A phenylalanine on a helix, surrounded by lysines and arginines, was the most distinctive residue of this site on a Cro/CI family transcriptional regulator from Castellaniella ginsengisoli.

The target sequence, possibly a single domain of the protein, was: MEKTPHPDSSLIDAFGGTSKVAEFFEITTGAVSQWRLTGMPKSRKKTLRFARPRVYRAWELASAQQPQPAEASNA

The starting binder, a 124-residue nanobody, was: QVQLVESGGGLVQAGDSLRVSCAGSGFTFRIYAVGWFRQAPGKEREFVASIDEDGDTEYADSVRGRFTISRDNAESMMYLQMNSLKPEDTAVYYCAAVRSSGFNPNNPLLKLYWGQGTQVTVSS

A model of the two together, with the target as the first chain:
Amino acid sequence: MEKTPHPDSSLIDAFGGTSKVAEFFEITTGAVSQWRLTGMPKSRKKTLRFARPRVYRAWELASAQQPQPAEASNA
Amino acid sequence: QVQLVESGGGLVQAGDSLRVSCAGSGFTFRIYAVGWFRQAPGKEREFVASIDEDGDTEYADSVRGRFTISRDNAESMMYLQMNSLKPEDTAVYYCAAVRSSGFNPNNPLLKLYWGQGTQVTVSS
């Protein structure tokens, strides 16, 4: 069974990859690699949006054009 | 040199309000996006609220409707009005600033500036 990366994996790539994101948040590269499978916490994504809003917006636009399975809303 | 200094933290009761402030100096305040982050003991620093140079705001889901960010460019100040405080809001609150005009794929994350933080404690 192949593991499919979480859509947030492309957000990590847009911000320079696993090592750069780990350096920015001062966490392990393993923690960031786990996000590639499980997704980034919302607070972390808002922090990236604050830090580089144009990079984040470009990722949002690119992600909106990709087909996806039905998504569940979380509160 | 960019300097950010927070003030206004303290000990309050659940349900109370508190206003924290951030004074900026050493840069042209009005052209920076500014924001608040917080870090509770044993937890990761998390985003709270931001306001960009055009006045557009963003909030963490946990504070939306209770917290209000604002800025005064003439005085180089940013504020966070915190209403209906809860024990889970207890944290050190940090001011942050970024000049986000421009794209640099080689170093997209290296220009955040931070204050020293102000403690907010909410007792139940």
């Amino acid at each position: 069974m192949e593991k499919t990366p979480h859509p947030d994996s492309s957000l990590i790539d847009a911000f320079g990859g696993t090592s750069k994101v780990a350096e920015f948040f001062e966490i392990t590269t393993g923690a960031v690699s786990q996000w590639r499978l499980t997704g980034m916490p919302k607070s972390r994504k808002k922090t990236l949006r604050f830090a580089r809003p144009r990079v984040y917006r470009a990722w949002e636009l690119a992600s909106a054009q990709q087909p996806q399975p039905a998504e569940a809303s979380n509160a | 040199q960019v300097q950010l200094v927070e003030s206004g933290g303290g000990l309050v009761q659940a349900g109370d309000s508190l206003r924290v402030s951030c004074a900026g100096s050493g840069f042209t305040f009005r052209i920076y996006a500014v924001g608040w982050f917080r870090q509770a003991p044993g937890k990761e620093r998390e985003f709270v609220a931001s306001i960009d140079e055009d006045g557009d705001t963003e909030y963490a889901d946990s504070v939306r409707g209770r917290f209000t960010i604002s800025r005064d460019n003439a005085e180089s100040m940013m504020y966070l009005q915190m209403n209906s405080l809860k024990p889970e809001d207890t944290a050190v609150y940090y001011c942050a600033a970024v000049r986000s005009s421009g794209f640099n794929p080689n170093n997209p994350l290296l220009k955040l500036y931070w204050g020293q933080g102000t403690q907010v404690t909410v007792s139940s």

Numbered sequentially along each chain, with no antibody scheme applied, that phenylalanine was target F50. Every structure and binding outcome here was computed, and none was checked by experiment. Each trial mutated the best binder so far, called the incumbent. The first incumbent was the starting design, which could not be placed on the target with confidence.

Trial 1 changed V to L at position 34, N to D at position 107 and L to F at position 110, and the variant was predicted to bind much like the incumbent. Binder F110, in CDR3, lay against target F15, F24 and R52, while L34 and D107 only grazed target F50 and R52, respectively. Plausible contacts did not amount to a gain, and the mutations were dropped.

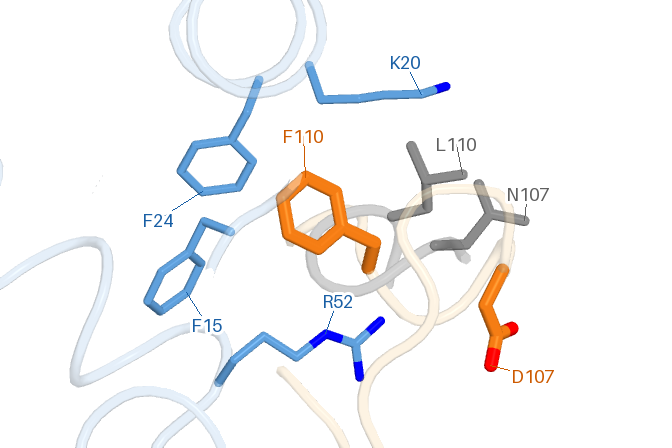
L to F at position 110 and N to D at position 107, with old side chains gray, new ones orange, and target F15, K20, F24 and R52 blue. The close-ups each come from a single predicted structure, whose polar contacts are dashed; only those that persist from model to model count as bonds in the text.

Trial 2 carried S to T at position 100, L to N at position 109 and L to F at position 110, and its modelled complex appeared less stable than the incumbent's. Neither design had a reliable pose, so contacts could not explain the loss.

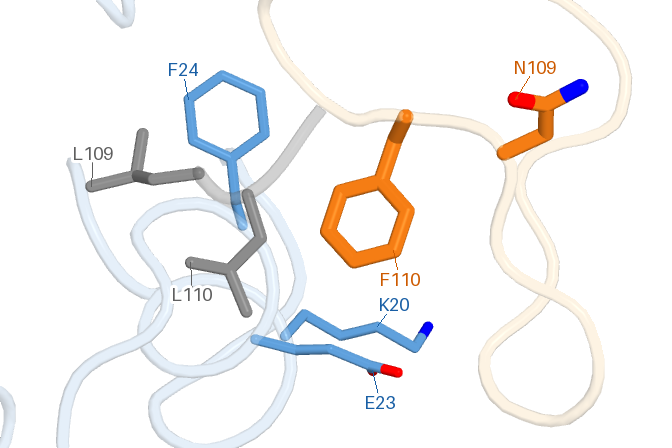
L to N at position 109 and L to F at position 110, with target K20, E23 and F24.

In trial 3, given A to F at position 96, G to L at position 102 and L to Q at position 109, the binder's hold was expected to loosen. All three lay in CDR3, but their effects could not be separated, and the placement remained uncertain.

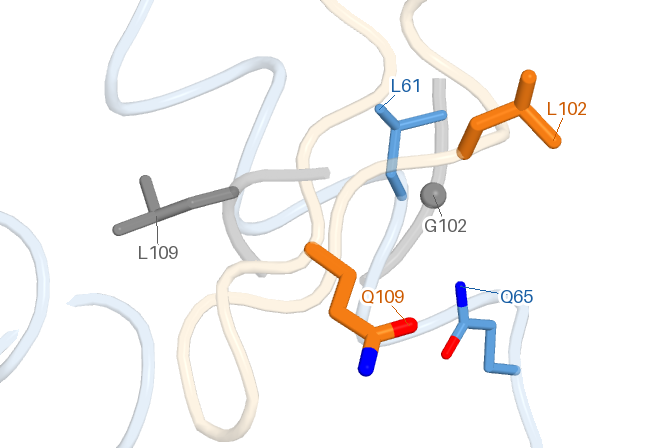
L to Q at position 109 and G to L at position 102, with target L61 and Q65.

In trial 4, the predicted effect of G to W at position 35 was weaker binding. The largest side chain may have found no room where CDR1 had carried none, although there was no dependable structure to confirm it.

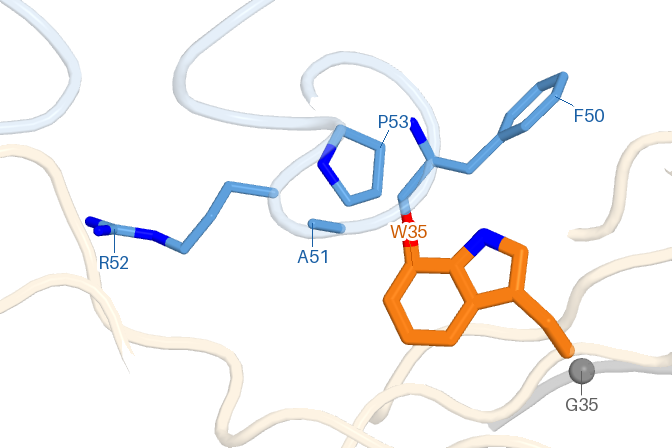
G to W at position 35, with target F50, A51, R52 and P53.

With V to H at position 98, L to K at position 109 and L to A at position 112, the binder of trial 5 was computed to grip worse. CDR3 gave up three branched hydrophobic side chains, perhaps losing useful packing surface, but its position on the target stayed unresolved.

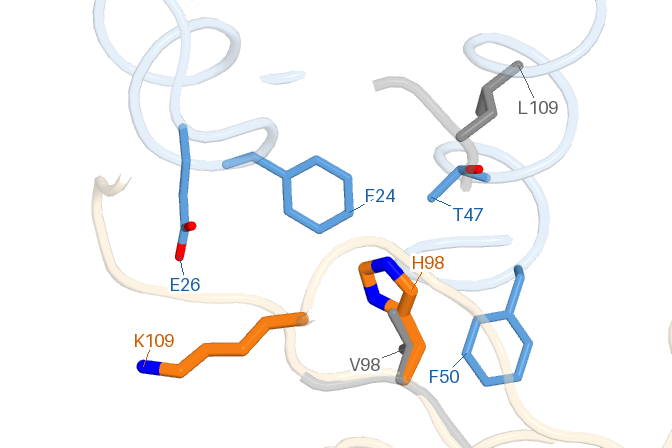
L to K at position 109 and V to H at position 98, with target F24, E26, T47 and F50.

As for trial 6, with S to F at position 50 and Y to K at position 59, the binder ended up with poorer predicted binding. Added bulk in CDR2, or a positive charge facing a basic site, could have been responsible. No trustworthy pose distinguished the two.

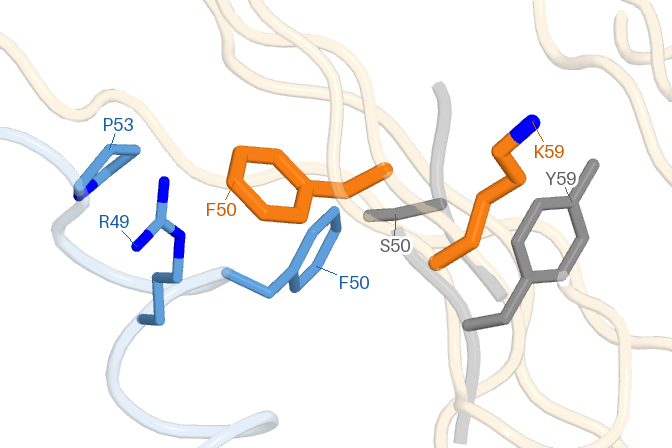
S to F at binder position 50 and Y to K at position 59, with target R49, F50 and P53.

Trial 7 changed A to K at position 33 and G to P at position 35, and the variant behaved in the model as a compromised binder. Lysine brings length and charge, and proline restricts the backbone. Either might have disturbed CDR1, though no firm contacts emerged. The starting design remained the incumbent.

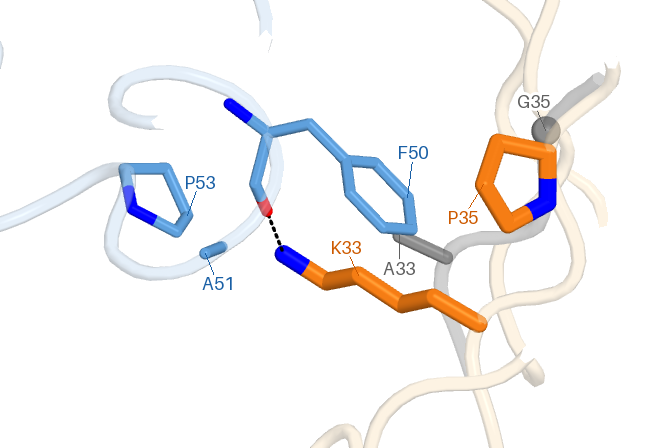
A to K at position 33 and G to P at position 35, with target F50, A51 and P53.

Trial 8 carried V to I at position 34, E to N at position 58 and L to V at position 109, and its modelled complex appeared more stable than the incumbent's. The binder now had a defined pose, with its N58 resting against target R49. Binder I34 only brushed target F50, and V109 made no lasting contact. No single mutation could take the credit, and all three passed into the new incumbent.

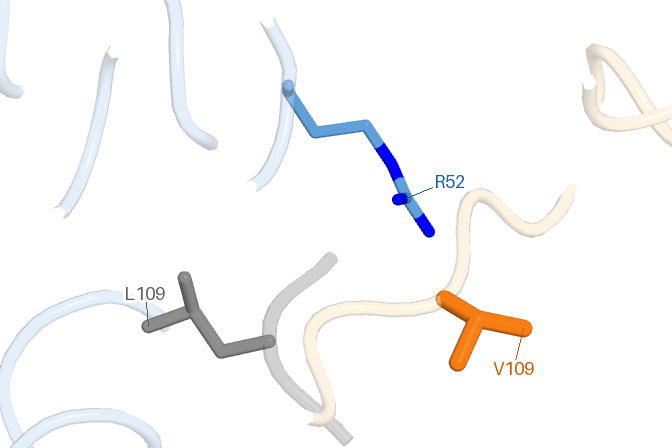
L to V at position 109, with target R52 and the old binder overlaid on the new pose.

In trial 9, given A to Y at position 33, the binder's hold was predicted to loosen. Binder A33 had sat against target F50, and with tyrosine the pose became uncertain. Alanine's methyl group probably suited a space too tight for a second ring.

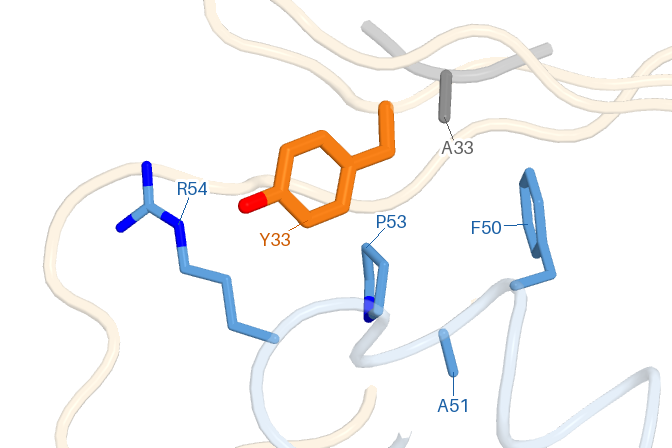
A to Y at position 33, with target F50, A51, P53 and R54.

In trial 10, L to F at position 110 left the expected binding neither stronger nor weaker. Binder L110 had leaned on target A51 and R52, whereas F110 leaned on R52 alone. A ring can lie favorably along an arginine, which may have offset the lost contact. Leucine was retained.

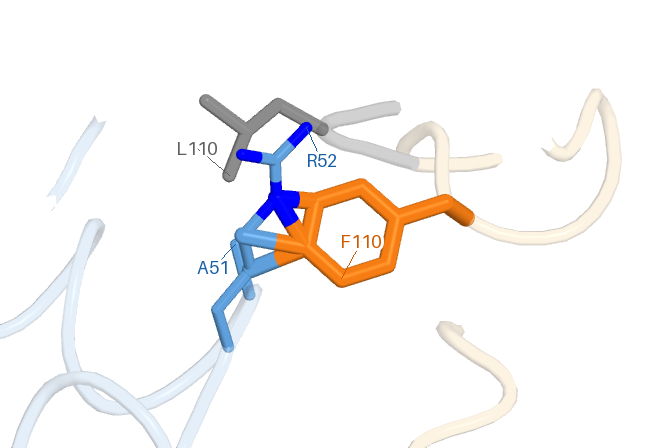
L to F at position 110, with target A51 and R52 and the old binder overlaid on the new pose.

With N to M at position 58, the binder of trial 11 was predicted to grip better. Asparagine had reached only target R49, but methionine lay against K46, R49 and F50, and binder F47 in the framework also came to rest on target F50. Lysine and arginine carry their charges on long hydrocarbon stems, so a flexible, nonpolar side chain probably fitted well between those stems and the ring. This variant became the incumbent.

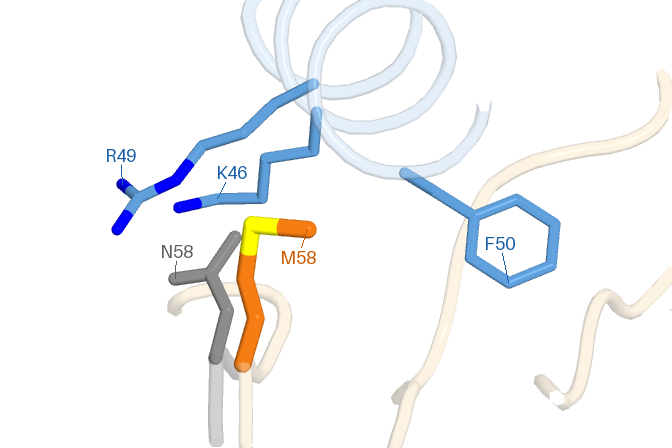
N to M at position 58, with target K46, R49 and F50.

As for G to R at position 35, in trial 12, the binder ended up with far worse predicted binding. Binder G35 had been just within reach of target F50, and arginine left no credible pose. A long, charged side chain probably crowded the space that the target's ring needed.

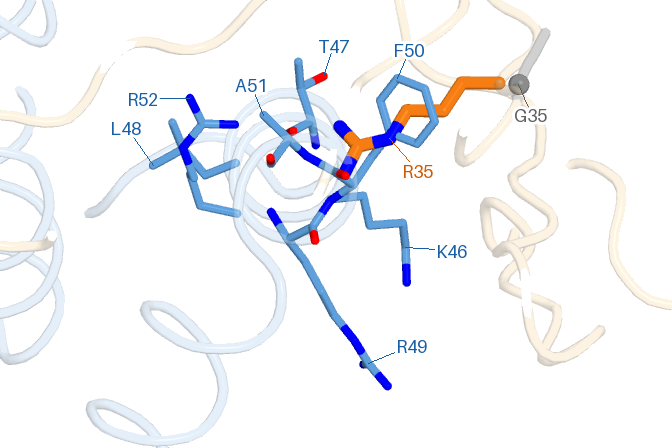
G to R at position 35, overlaid on the earlier pose, with target K46 through R52.

Trial 13 changed I to W at position 34, M to W at position 58 and V to F at position 98, and the variant was modelled as a severely compromised binder. Binder M58 and V98 had both pressed on target F50, with I34 at its fringe, and no stable placement survived. Three large rings may have overfilled this region, though their shares of the damage were unknown.

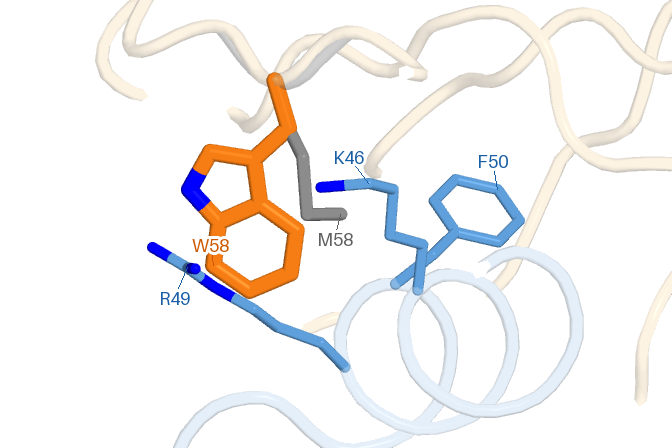
M to W at position 58, overlaid on the earlier pose, with target K46, R49 and F50.

Trial 14 carried I to Y at position 34, M to W at position 58 and S to E at position 100, and its computed complex appeared less stable than the incumbent's. Binder S100 had met target P53 and made a backbone hydrogen bond with R54. E100 lay along target R52, P53 and R54, forming a salt bridge with R52 and a hydrogen bond to the R54 backbone.

Elsewhere, binder Y34 only skimmed target F50, and W58 kept target R49 but lost K46 and F50. Binder A33 and F47 also came off target F50, and a backbone hydrogen bond between binder Y59 and target K46 disappeared. These losses seemed to outweigh an attractive salt bridge, and the incumbent stayed.

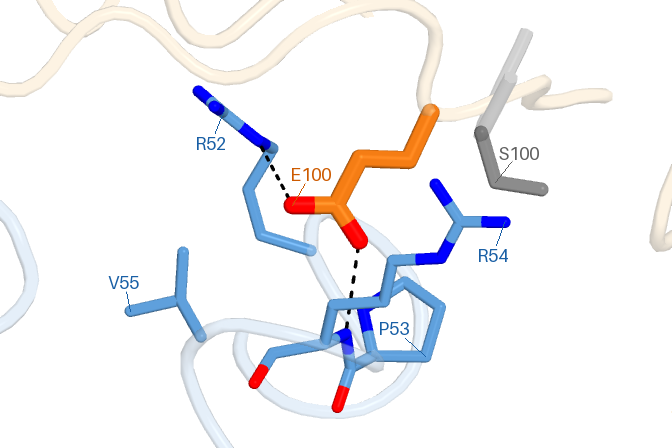
S to E at position 100, with target R52, P53, R54 and V55.

In trial 15, given A to P at position 97, the binder's hold was expected to loosen greatly. Binder A97 had hardly touched target F50, yet the variant could no longer be placed reliably. Proline removes a backbone hydrogen-bond donor, so it may have distorted the strand leading into CDR3.

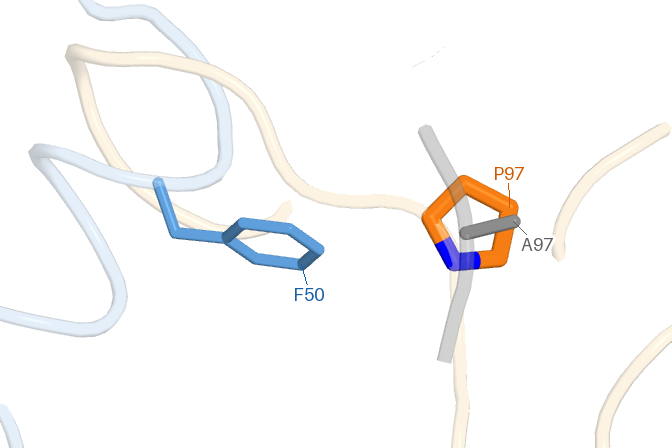
A to P at position 97, overlaid on the earlier pose, with target F50.

In trial 16, the predicted effect of G to E at position 35, M to Q at position 58 and S to V at position 101 was much weaker binding. The pose became uncertain. Binder S101 had only brushed target R54, so likelier causes were a charge placed beside target F50 and the loss of methionine's nonpolar packing, though neither was isolated.

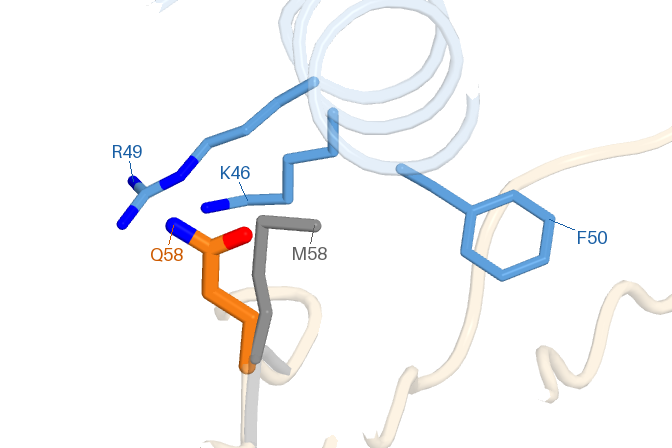
M to Q at position 58, overlaid on the earlier pose, with target K46, R49 and F50.

With I to V at position 34 and S to T at position 100, the binder of trial 17 was computed to grip better. The restored valine grazed target F50 as isoleucine had. Binder T100 stayed against target P53 but lacked serine's backbone hydrogen bond with R54, while a new one joined binder R99 to target R52. Threonine's branched side chain may have shifted the loop, although the reversion could also have contributed. Both mutations entered the incumbent.

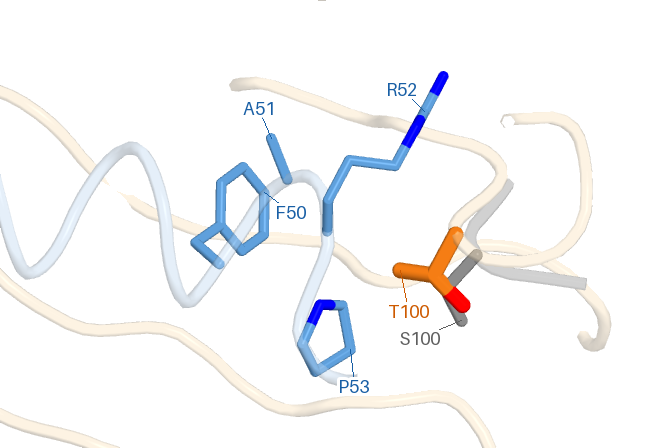
S to T at position 100, with target F50, A51, R52 and P53.

As for trial 18, with Y to V at position 59, G to F at position 102 and K to R at position 111, the binder ended up binding worse in the prediction. Position 59 still skimmed target K46, position 102 still had no steady partner, and position 111 lost a marginal touch with target R52. Such small differences did not explain the result.

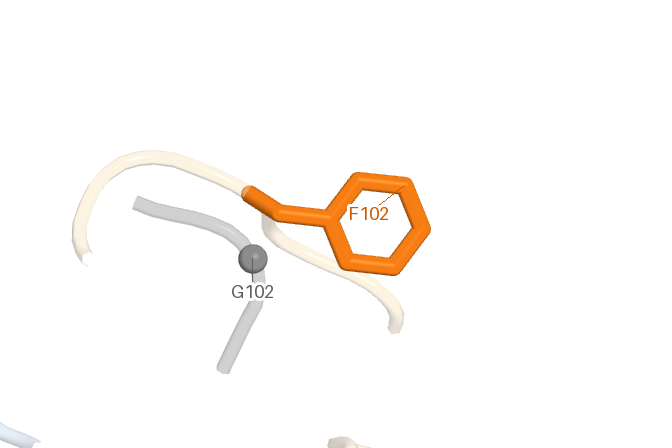
G to F at position 102, with no target residue near enough to be drawn.

Trial 19 changed L to F at position 110, and the variant was predicted to be a poorer binder than the incumbent. Binder L110 had rested on target F24 and R52, and F110 kept both while adding F15 and A51. The contacts did not account for the decline. The same mutation had been neutral in trial 10, so its effect apparently depended on the surrounding sequence, and touching more residues was no guarantee of a better fit.

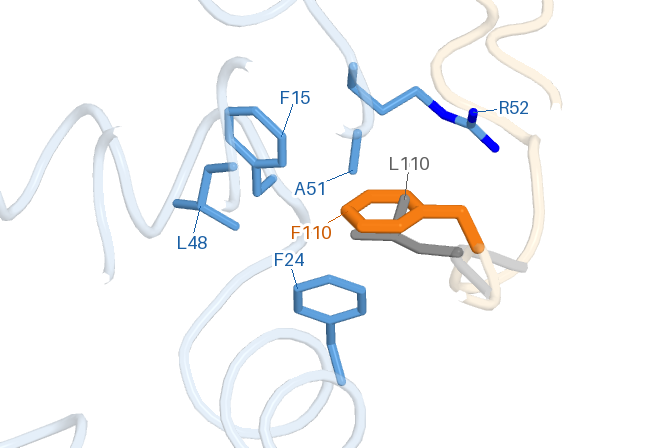
L to F at position 110, with target F15, F24, L48, A51 and R52.

The best design overall was the incumbent from trial 17: QVQLVESGGGLVQAGDSLRVSCAGSGFTFRIYAVGWFRQAPGKEREFVASIDEDGDTMYADSVRGRFTISRDNAESMMYLQMNSLKPEDTAVYYCAAVRTSGFNPNNPVLKLYWGQGTQVTVSS

It differed from the start by E to M at position 58, S to T at position 100 and L to V at position 109. Its predicted binding was far better, although the modelled interface was only moderately confident.

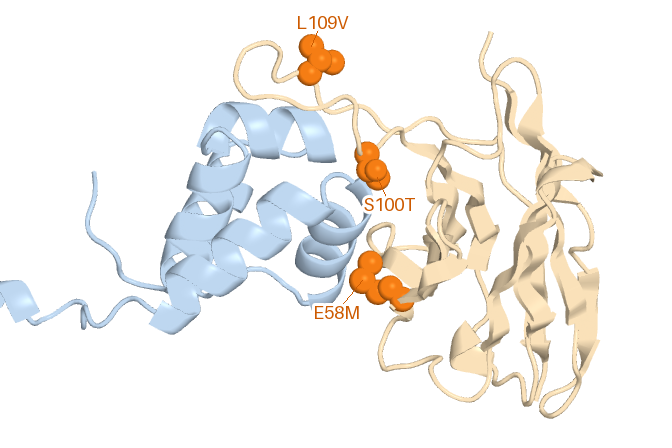
The whole final complex, with the target pale blue, the binder pale orange and the side chains that differ from the start as orange spheres.

Above all, the predictions favored a binder that enclosed target F50. Small binder residues A33, S50 and A96 met that ring alongside hydrophobic F37, F47, M58, V98 and L112. The clearest single gain came from flexible, nonpolar methionine at position 58, which spanned target K46, R49 and F50. In CDR3, the favored arrangement placed T100 on target P53, F103 on target R52, and L110 and L112 on target F24, with a backbone hydrogen bond between binder R99 and target R52. Acidic binder residues E44 and D61 formed salt bridges with target R44 and K42, respectively, while binder R64 near target K46 remained an untested pairing of like charges.

The predictions argued against bulk or charge at binder positions 33 and 35 and against proline at 97. Tryptophan or glutamine at 58 and larger residues at 98 also fared poorly, though only ever alongside other mutations, and phenylalanine at 110 never improved on leucine. They favored keeping binder A33 and G35 small to leave room for target F50, with close-fitting nonpolar side chains around it.